Side chains at a minibinder's interface with a NIPSNAP domain

A tryptophan on a beta strand is the landmark of this site on the target, a NIPSNAP domain-containing protein from Chloroflexota. All structures and binding effects here are computed rather than measured, and may be mistaken.

Target sequence: MVDQMRTYTINKGMMESWQKLFETGIKPAHEALGIPVVAHWVNADHNQFIWVRRFADGIDVPAKEDEFRNSPGFKVVG

Starting 80-residue minibinder: QTVSLDVQLTADGELVVEALSDDEDALAAARRLRRKLKKHRKKLRKAFQRFVRRASQPDLSQAQRDRANRRFKAILQALP

Predicted complex (target, then binder):
Amino acid sequence: MVDQMRTYTINKGMMESWQKLFETGIKPAHEALGIPVVAHWVNADHNQFIWVRRFADGIDVPAKEDEFRNSPGFKVVG
Amino acid sequence: QTVSLDVQLTADGELVVEALSDDEDALAAARRLRRKLKKHRKKLRKAFQRFVRRASQPDLSQAQRDRANRRFKAILQALP
């Protein structure tokens, strides 16, 4: 089992928009590919969004990451 | 524009860090952390696993999850 933690620094005023995008797009797209999001939260300063996704035992993580990047649910948004 | 680091525990027990942007500060931070993670593999693996187990509990507040994360980061920073 592989747990991957990602930490995003979110520009001032953008946290709500980011969380909406995460809940409506990013999280469901991961779950559709069998990559559950097991935790997410905002830090005390409200400028970082932290989340953890889980890859099951036996999963080739680089290959699964490529599959996600090529999926209909993936967005390349700066 | 988001500047982020990605921390992953691999199946063979290695912690891996990737910069999620091409910003020079993020790349330098990732290189420094990669060296530290290789030196302290067993200790940091256990610390990361404990942190994730705590942070993924459904009854925790956002503040409790952030506190668990800060404890993991403190261990990471304290190692030479």

The binder's first strand pairs with the backbone of target D3, M5 and T7, while its second and third helices gather around target W41. Each round mutates the reference, the best design so far, and mutations carry forward only when the prediction improves.

Round 1 combines Q1R, F48L and F72I, and predicted affinity declines steeply. In the reference, binder Q1 grazes the target, F48 in helix 2 rests against target D3 and M5, and F72 in helix 3 makes no lasting contact. The variant cannot be placed reliably. Losing two aromatic rings may be responsible, but no mutation is isolated.

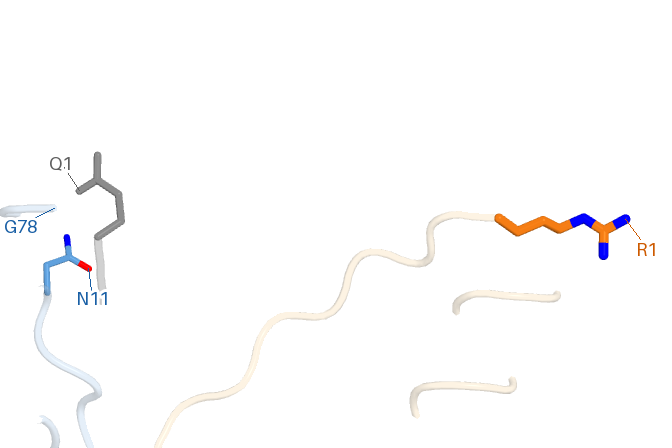
Q1R overlaid on the earlier pose near target N11 and G78, with the old side chain gray, the new one orange and target residues blue. Here and below, any dashes link polar atoms that lie close in one sampled model; a bond that most other predictions lack is treated as absent in the text.

With V3A, A11P and F72Y in round 2, the target is expected to find an essentially unchanged partner. Binder loop residue P11 settles against target M1 and V2, A3 stays peripheral, and Y72 has no regular partner. Binder D66 loses contact with target W41.

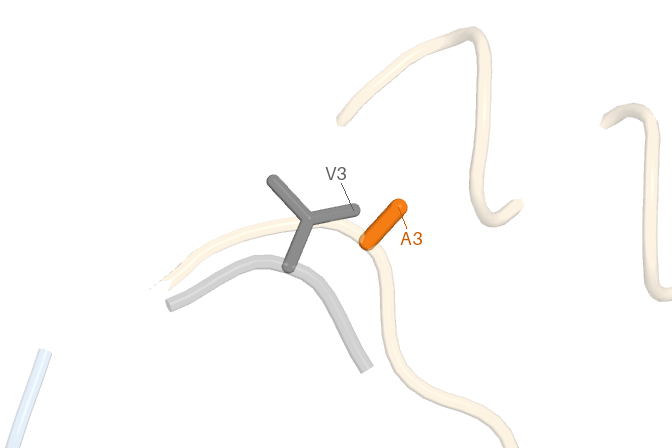
V3A, with no target residue near enough to draw.

The A55L variant of round 3 seems, as modelled, to have lower affinity than the reference. Alanine in helix 2 fits against target W41, whereas leucine only brushes target V38, A39 and R54. The binder shifts and loses its backbone pairing with target M5 and T7, suggesting that the extra bulk does not fit.

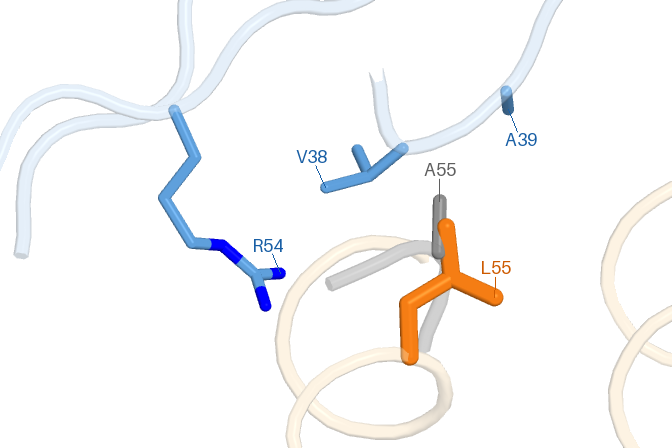
A55L near target V38, A39 and R54, with the old binder overlaid on the new pose.

Predicted binding worsens with D66L in round 4. The helix 3 aspartate touches target W41 and N43 and hydrogen bonds to the backbone of target A44. Leucine lies against N43 and A44 but gives up W41 and the hydrogen bond, apparently a poor trade.

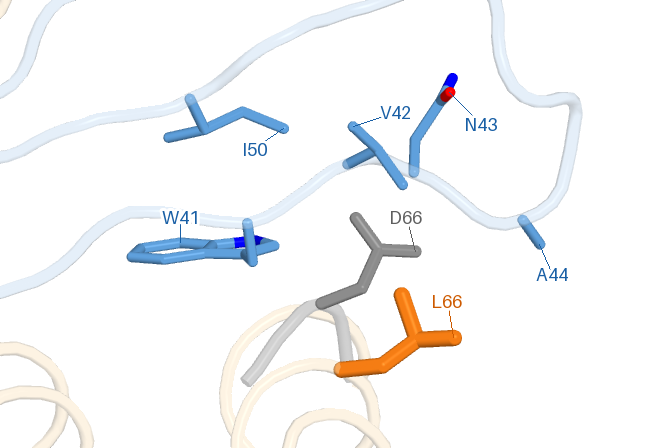
D66L among target W41, V42, N43, A44 and I50.

Round 5 makes D6E, a large improvement in predicted affinity, and this becomes the reference. Both acids, on the binder's first strand, contact target Q4 and form a salt bridge with target R6. Glutamate's extra methylene may allow a more relaxed bridge, but the contacts do not explain the gain: E6 also approaches the like charge of target E65, and binder D66 leaves target W41.

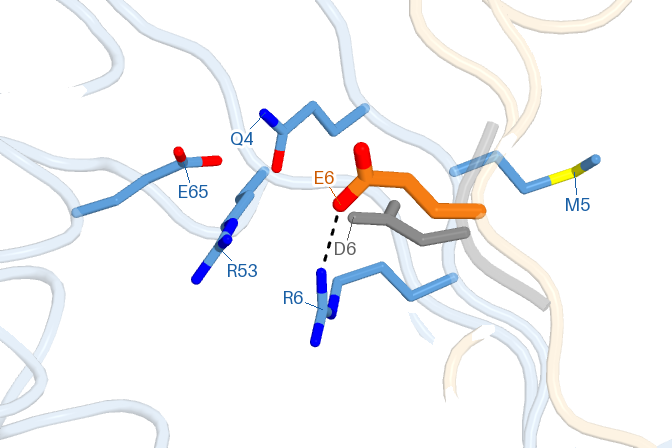
D6E with target Q4, R6 and E65.

If L9F is introduced, as in round 6, the target is predicted to find a far looser partner. Binder L9 pairs with target D3 through the backbone, and the variant has no dependable binding position. The rigid ring may crowd this end of the strand.

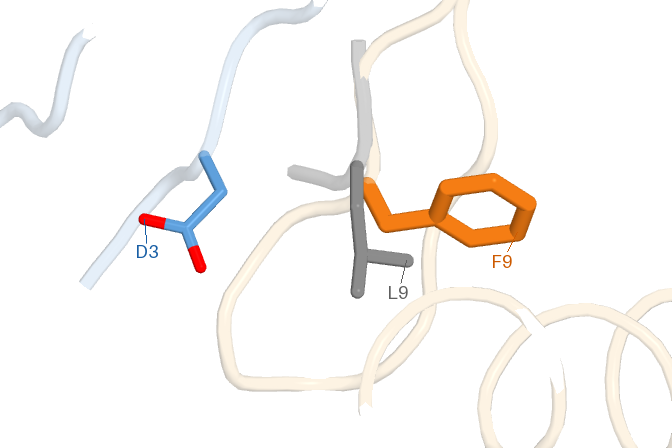
L9F beside target D3.

In round 7, the L20R variant's computed affinity is lower than the reference's. The loop leucine lies against target R6 and Y8. Arginine gains a salt bridge to target E65 but brings positive charge near R6, which loses its packing with binder E6. Repulsion plausibly outweighs the new bridge.

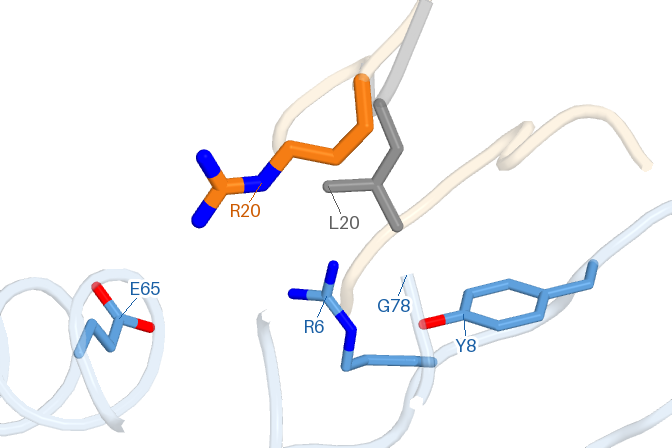
L20R near target R6, Y8 and E65.

Predicted binding roughly holds with S56A in round 8. Either side chain on helix 2 touches target V38, so the hydroxyl appears dispensable. The reference keeps serine.

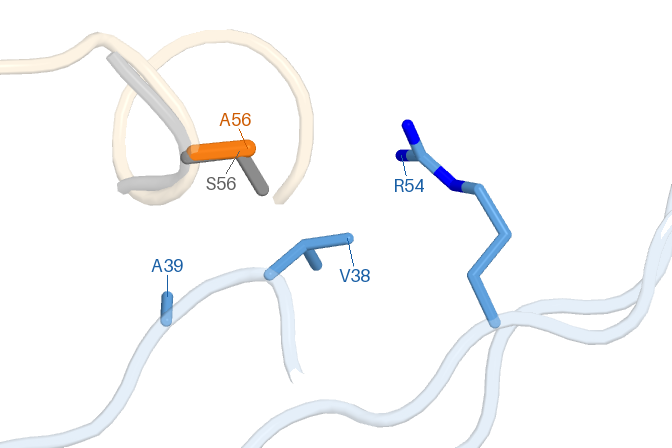
S56A beside target V38, A39 and R54.

Round 9 puts L5I, E6D and Q8R into the first strand, for a sharp decline in predicted affinity. Binder I5 loses the backbone bond to target T7, D6 keeps the bridge to target R6 but leaves target Q4, and R8 loses target V2 and the hydrogen bond to Q4. Binder L20 also disengages. Undoing D6E probably explains part of the loss.

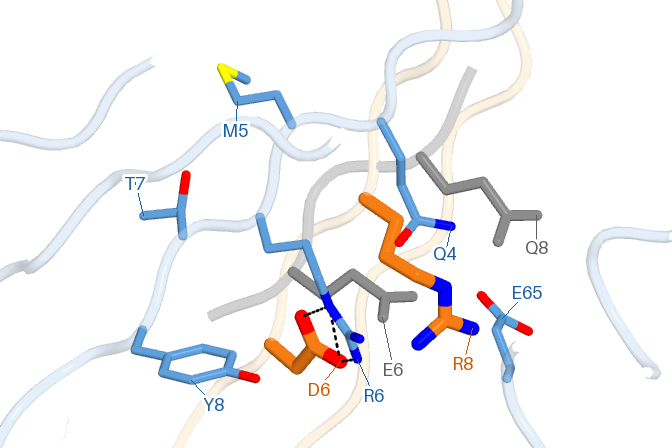
E6D and Q8R along target Q4 to Y8, with the old binder overlaid on the new pose.

Given E6N in round 10, the target is expected to find a looser partner. Neutral asparagine cannot form the salt bridge and only skims target Q4, M5 and R6. Alongside the aspartate result, this suggests that both charge and reach count here.

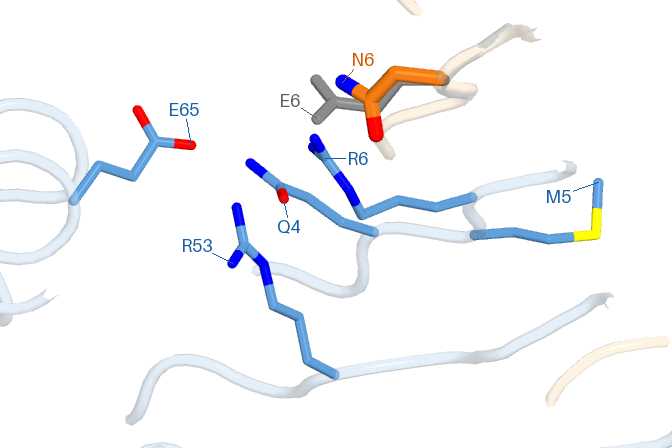
E6N with target Q4, R6 and E65.

Round 11's variant, with F51T, V52H and N69K, has far lower modelled affinity. In the reference, binder F51 spans target M5 and W41, N69 meets W41 from helix 3, and binder V52 makes only glancing contact. The variant finds no trustworthy placement, possibly because the packing around the tryptophan is disrupted.

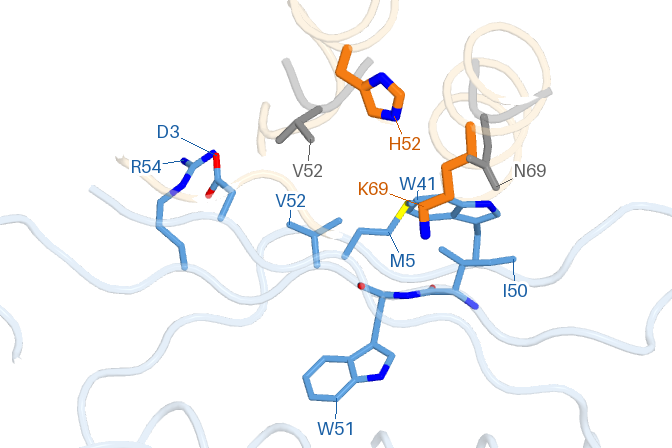
N69K and V52H overlaid on the earlier pose near target D3, M5, W41 and R54.

Predicted binding worsens greatly with F72N in round 12. The phenylalanine only grazes target M5, and asparagine has no consistent partner. Yet binder Q62 loses target W41, and binder D66 loses target N43 and A44. The ring probably supports helix 3 from within, consistent with tyrosine being tolerated in round 2.

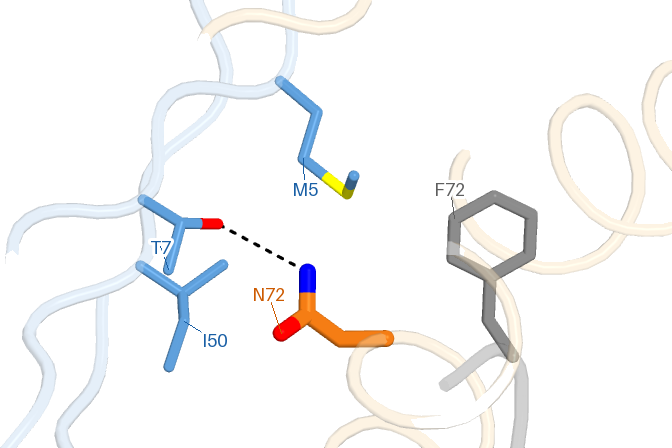
F72N near target M5, T7 and I50, with the old binder overlaid on the new pose.

Round 13 brings V7A, S21T and F51L, and a large decline in predicted affinity. Binder V7 and F51 both cover target M5 in the reference, while loop residue S21 has no stable contact. No reliable complex emerges. Shrinking both partners of the methionine is a plausible cause, though their effects cannot be separated.

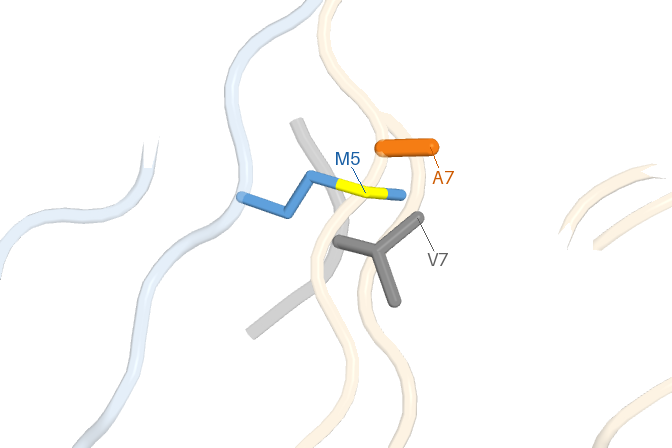
V7A overlaid on the earlier pose beside target M5.

With Q8R, L9S and A55V in round 14, the target is predicted to find a looser partner. Binder S9 keeps the strand pairing and adds a hydrogen bond to the backbone of target D3, and binder V55 reaches target A39 as well as W41. Binder R8 again loses target V2 and the hydrogen bond to target Q4, which may offset those additions.

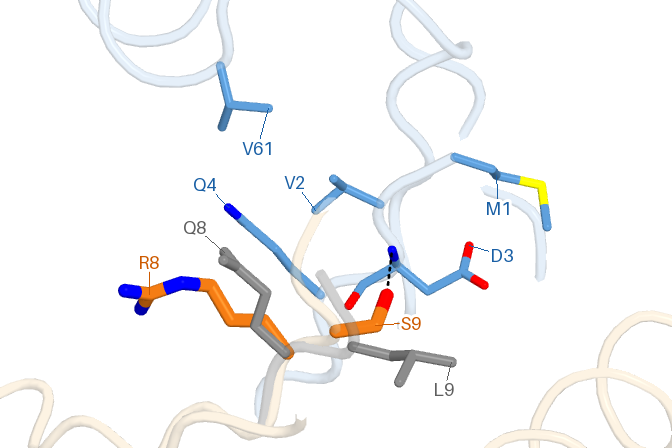
Q8R and L9S near target M1, V2, D3 and Q4.

The round 15 variant, carrying V7N, L20Q and S21N, is computed to have much lower affinity. Binder N7 loses its pairing and packing with target M5, Q20 leaves target R6 and Y8, and N21 stays uninvolved. The binder shifts, gaining contacts at its N terminus while losing its bond to target T7. Polar amides seem poor substitutes for these hydrophobic side chains.

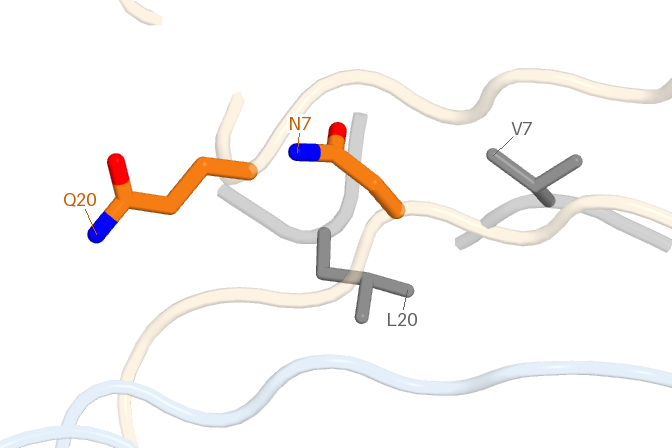
V7N and L20Q, with the old binder overlaid on the new pose and no target residue near enough to draw.

Predicted binding worsens severely with R65Q in round 16. Both helix 3 residues touch target W41, but binder Q62 loses its hydrogen bond to the backbone of target V42. Arginine may also offer the indole a cation-pi interaction that glutamine cannot.

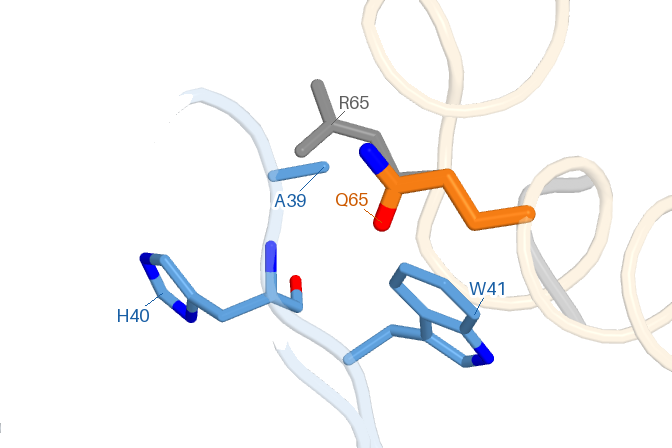
R65Q beside target A39, H40 and W41.

Round 17 combines V7F, A11G and N69H for an improvement in predicted affinity, and all three join the reference. Binder F7 keeps the pairing and packing with target M5, and G11 remains marginal. Where binder N69 met only target W41, H69 also reaches target M5 and I50. Binder T2 gains a hydrogen bond to target T9. The new rings may cover the methionine more fully, but the credit belongs to the set.

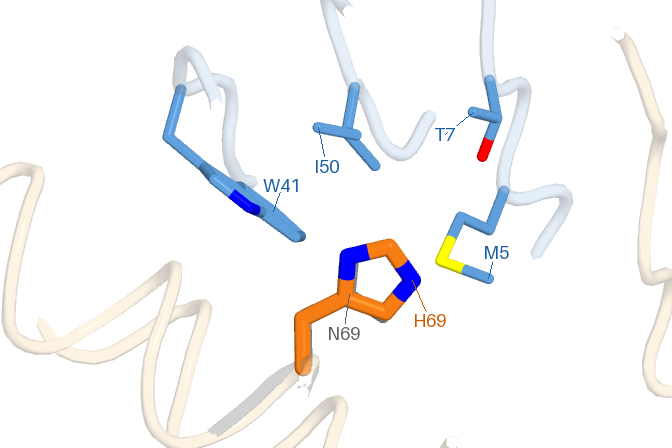
N69H among target M5, T7, W41 and I50.

When S56A is made in this reference in round 18, the target is expected to find much the same partner. Alanine again preserves the contact with target V38, and serine stays.

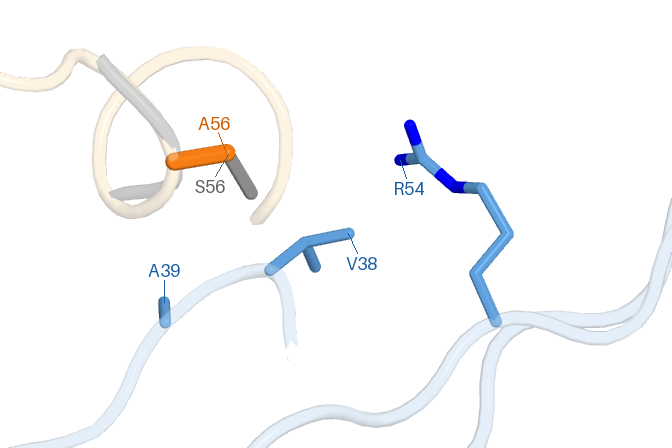
S56A near target V38, A39 and R54.

Round 19's variant, with S4T, V52A and A55T, has far lower predicted affinity. Binder T4 loses serine's hydrogen bond to the backbone of target T9, binder T2 lets go of target T9 and Q48, and binder L20 leaves target Y8. On helix 2, A52 touches target D3 and T55 still meets target W41. The lost contacts lie in the binder's loops, although any of the mutations could be the cause.

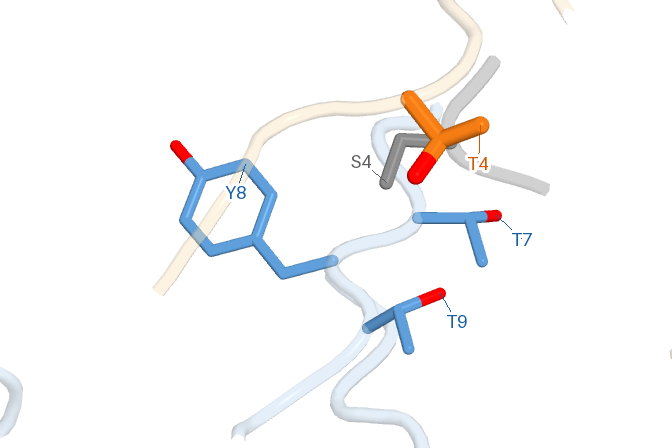
S4T beside target T7, Y8 and T9.

The best design overall is that of round 17, carrying D6E, V7F, A11G and N69H. Its interface is modelled with confidence, and it is predicted to bind far better than the start.

Final sequence: QTVSLEFQLTGDGELVVEALSDDEDALAAARRLRRKLKKHRKKLRKAFQRFVRRASQPDLSQAQRDRAHRRFKAILQALP

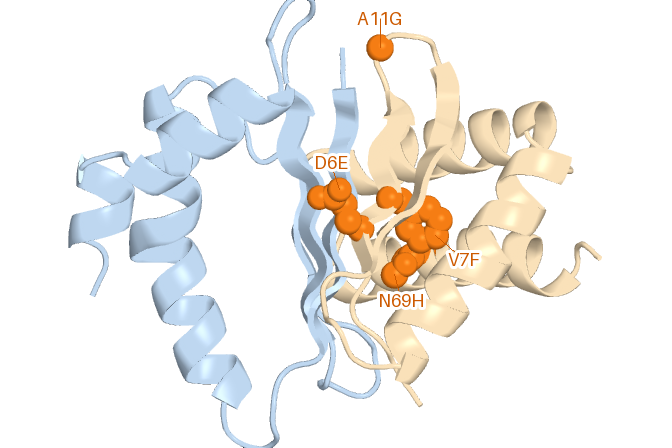
The final complex, with the target pale blue, the binder pale orange and the side chains changed from the start as orange spheres.

The predictions favor a binder whose residues 5, 7 and 9 pair with the backbone of target T7, M5 and D3. The clearest side-chain preference is glutamate at binder position 6, facing target R6, with leucine at 20 alongside. Binder Q8 and L9 are best retained. Around target M5 and W41, the favored binder has F48, F51 and R65, a small alanine at 55, and F7 and H69, which are supported only as part of a set. Binder Q62 and D66 supply hydrogen bonds to the target backbone, and an aromatic residue at 72 appears to brace their helix. Position 56 accepts serine or alanine. The changes to avoid are added bulk at 9 or 55, positive charge beside target R6, removal of the charged side chains at 6, 65 or 66, and a small polar residue at 72.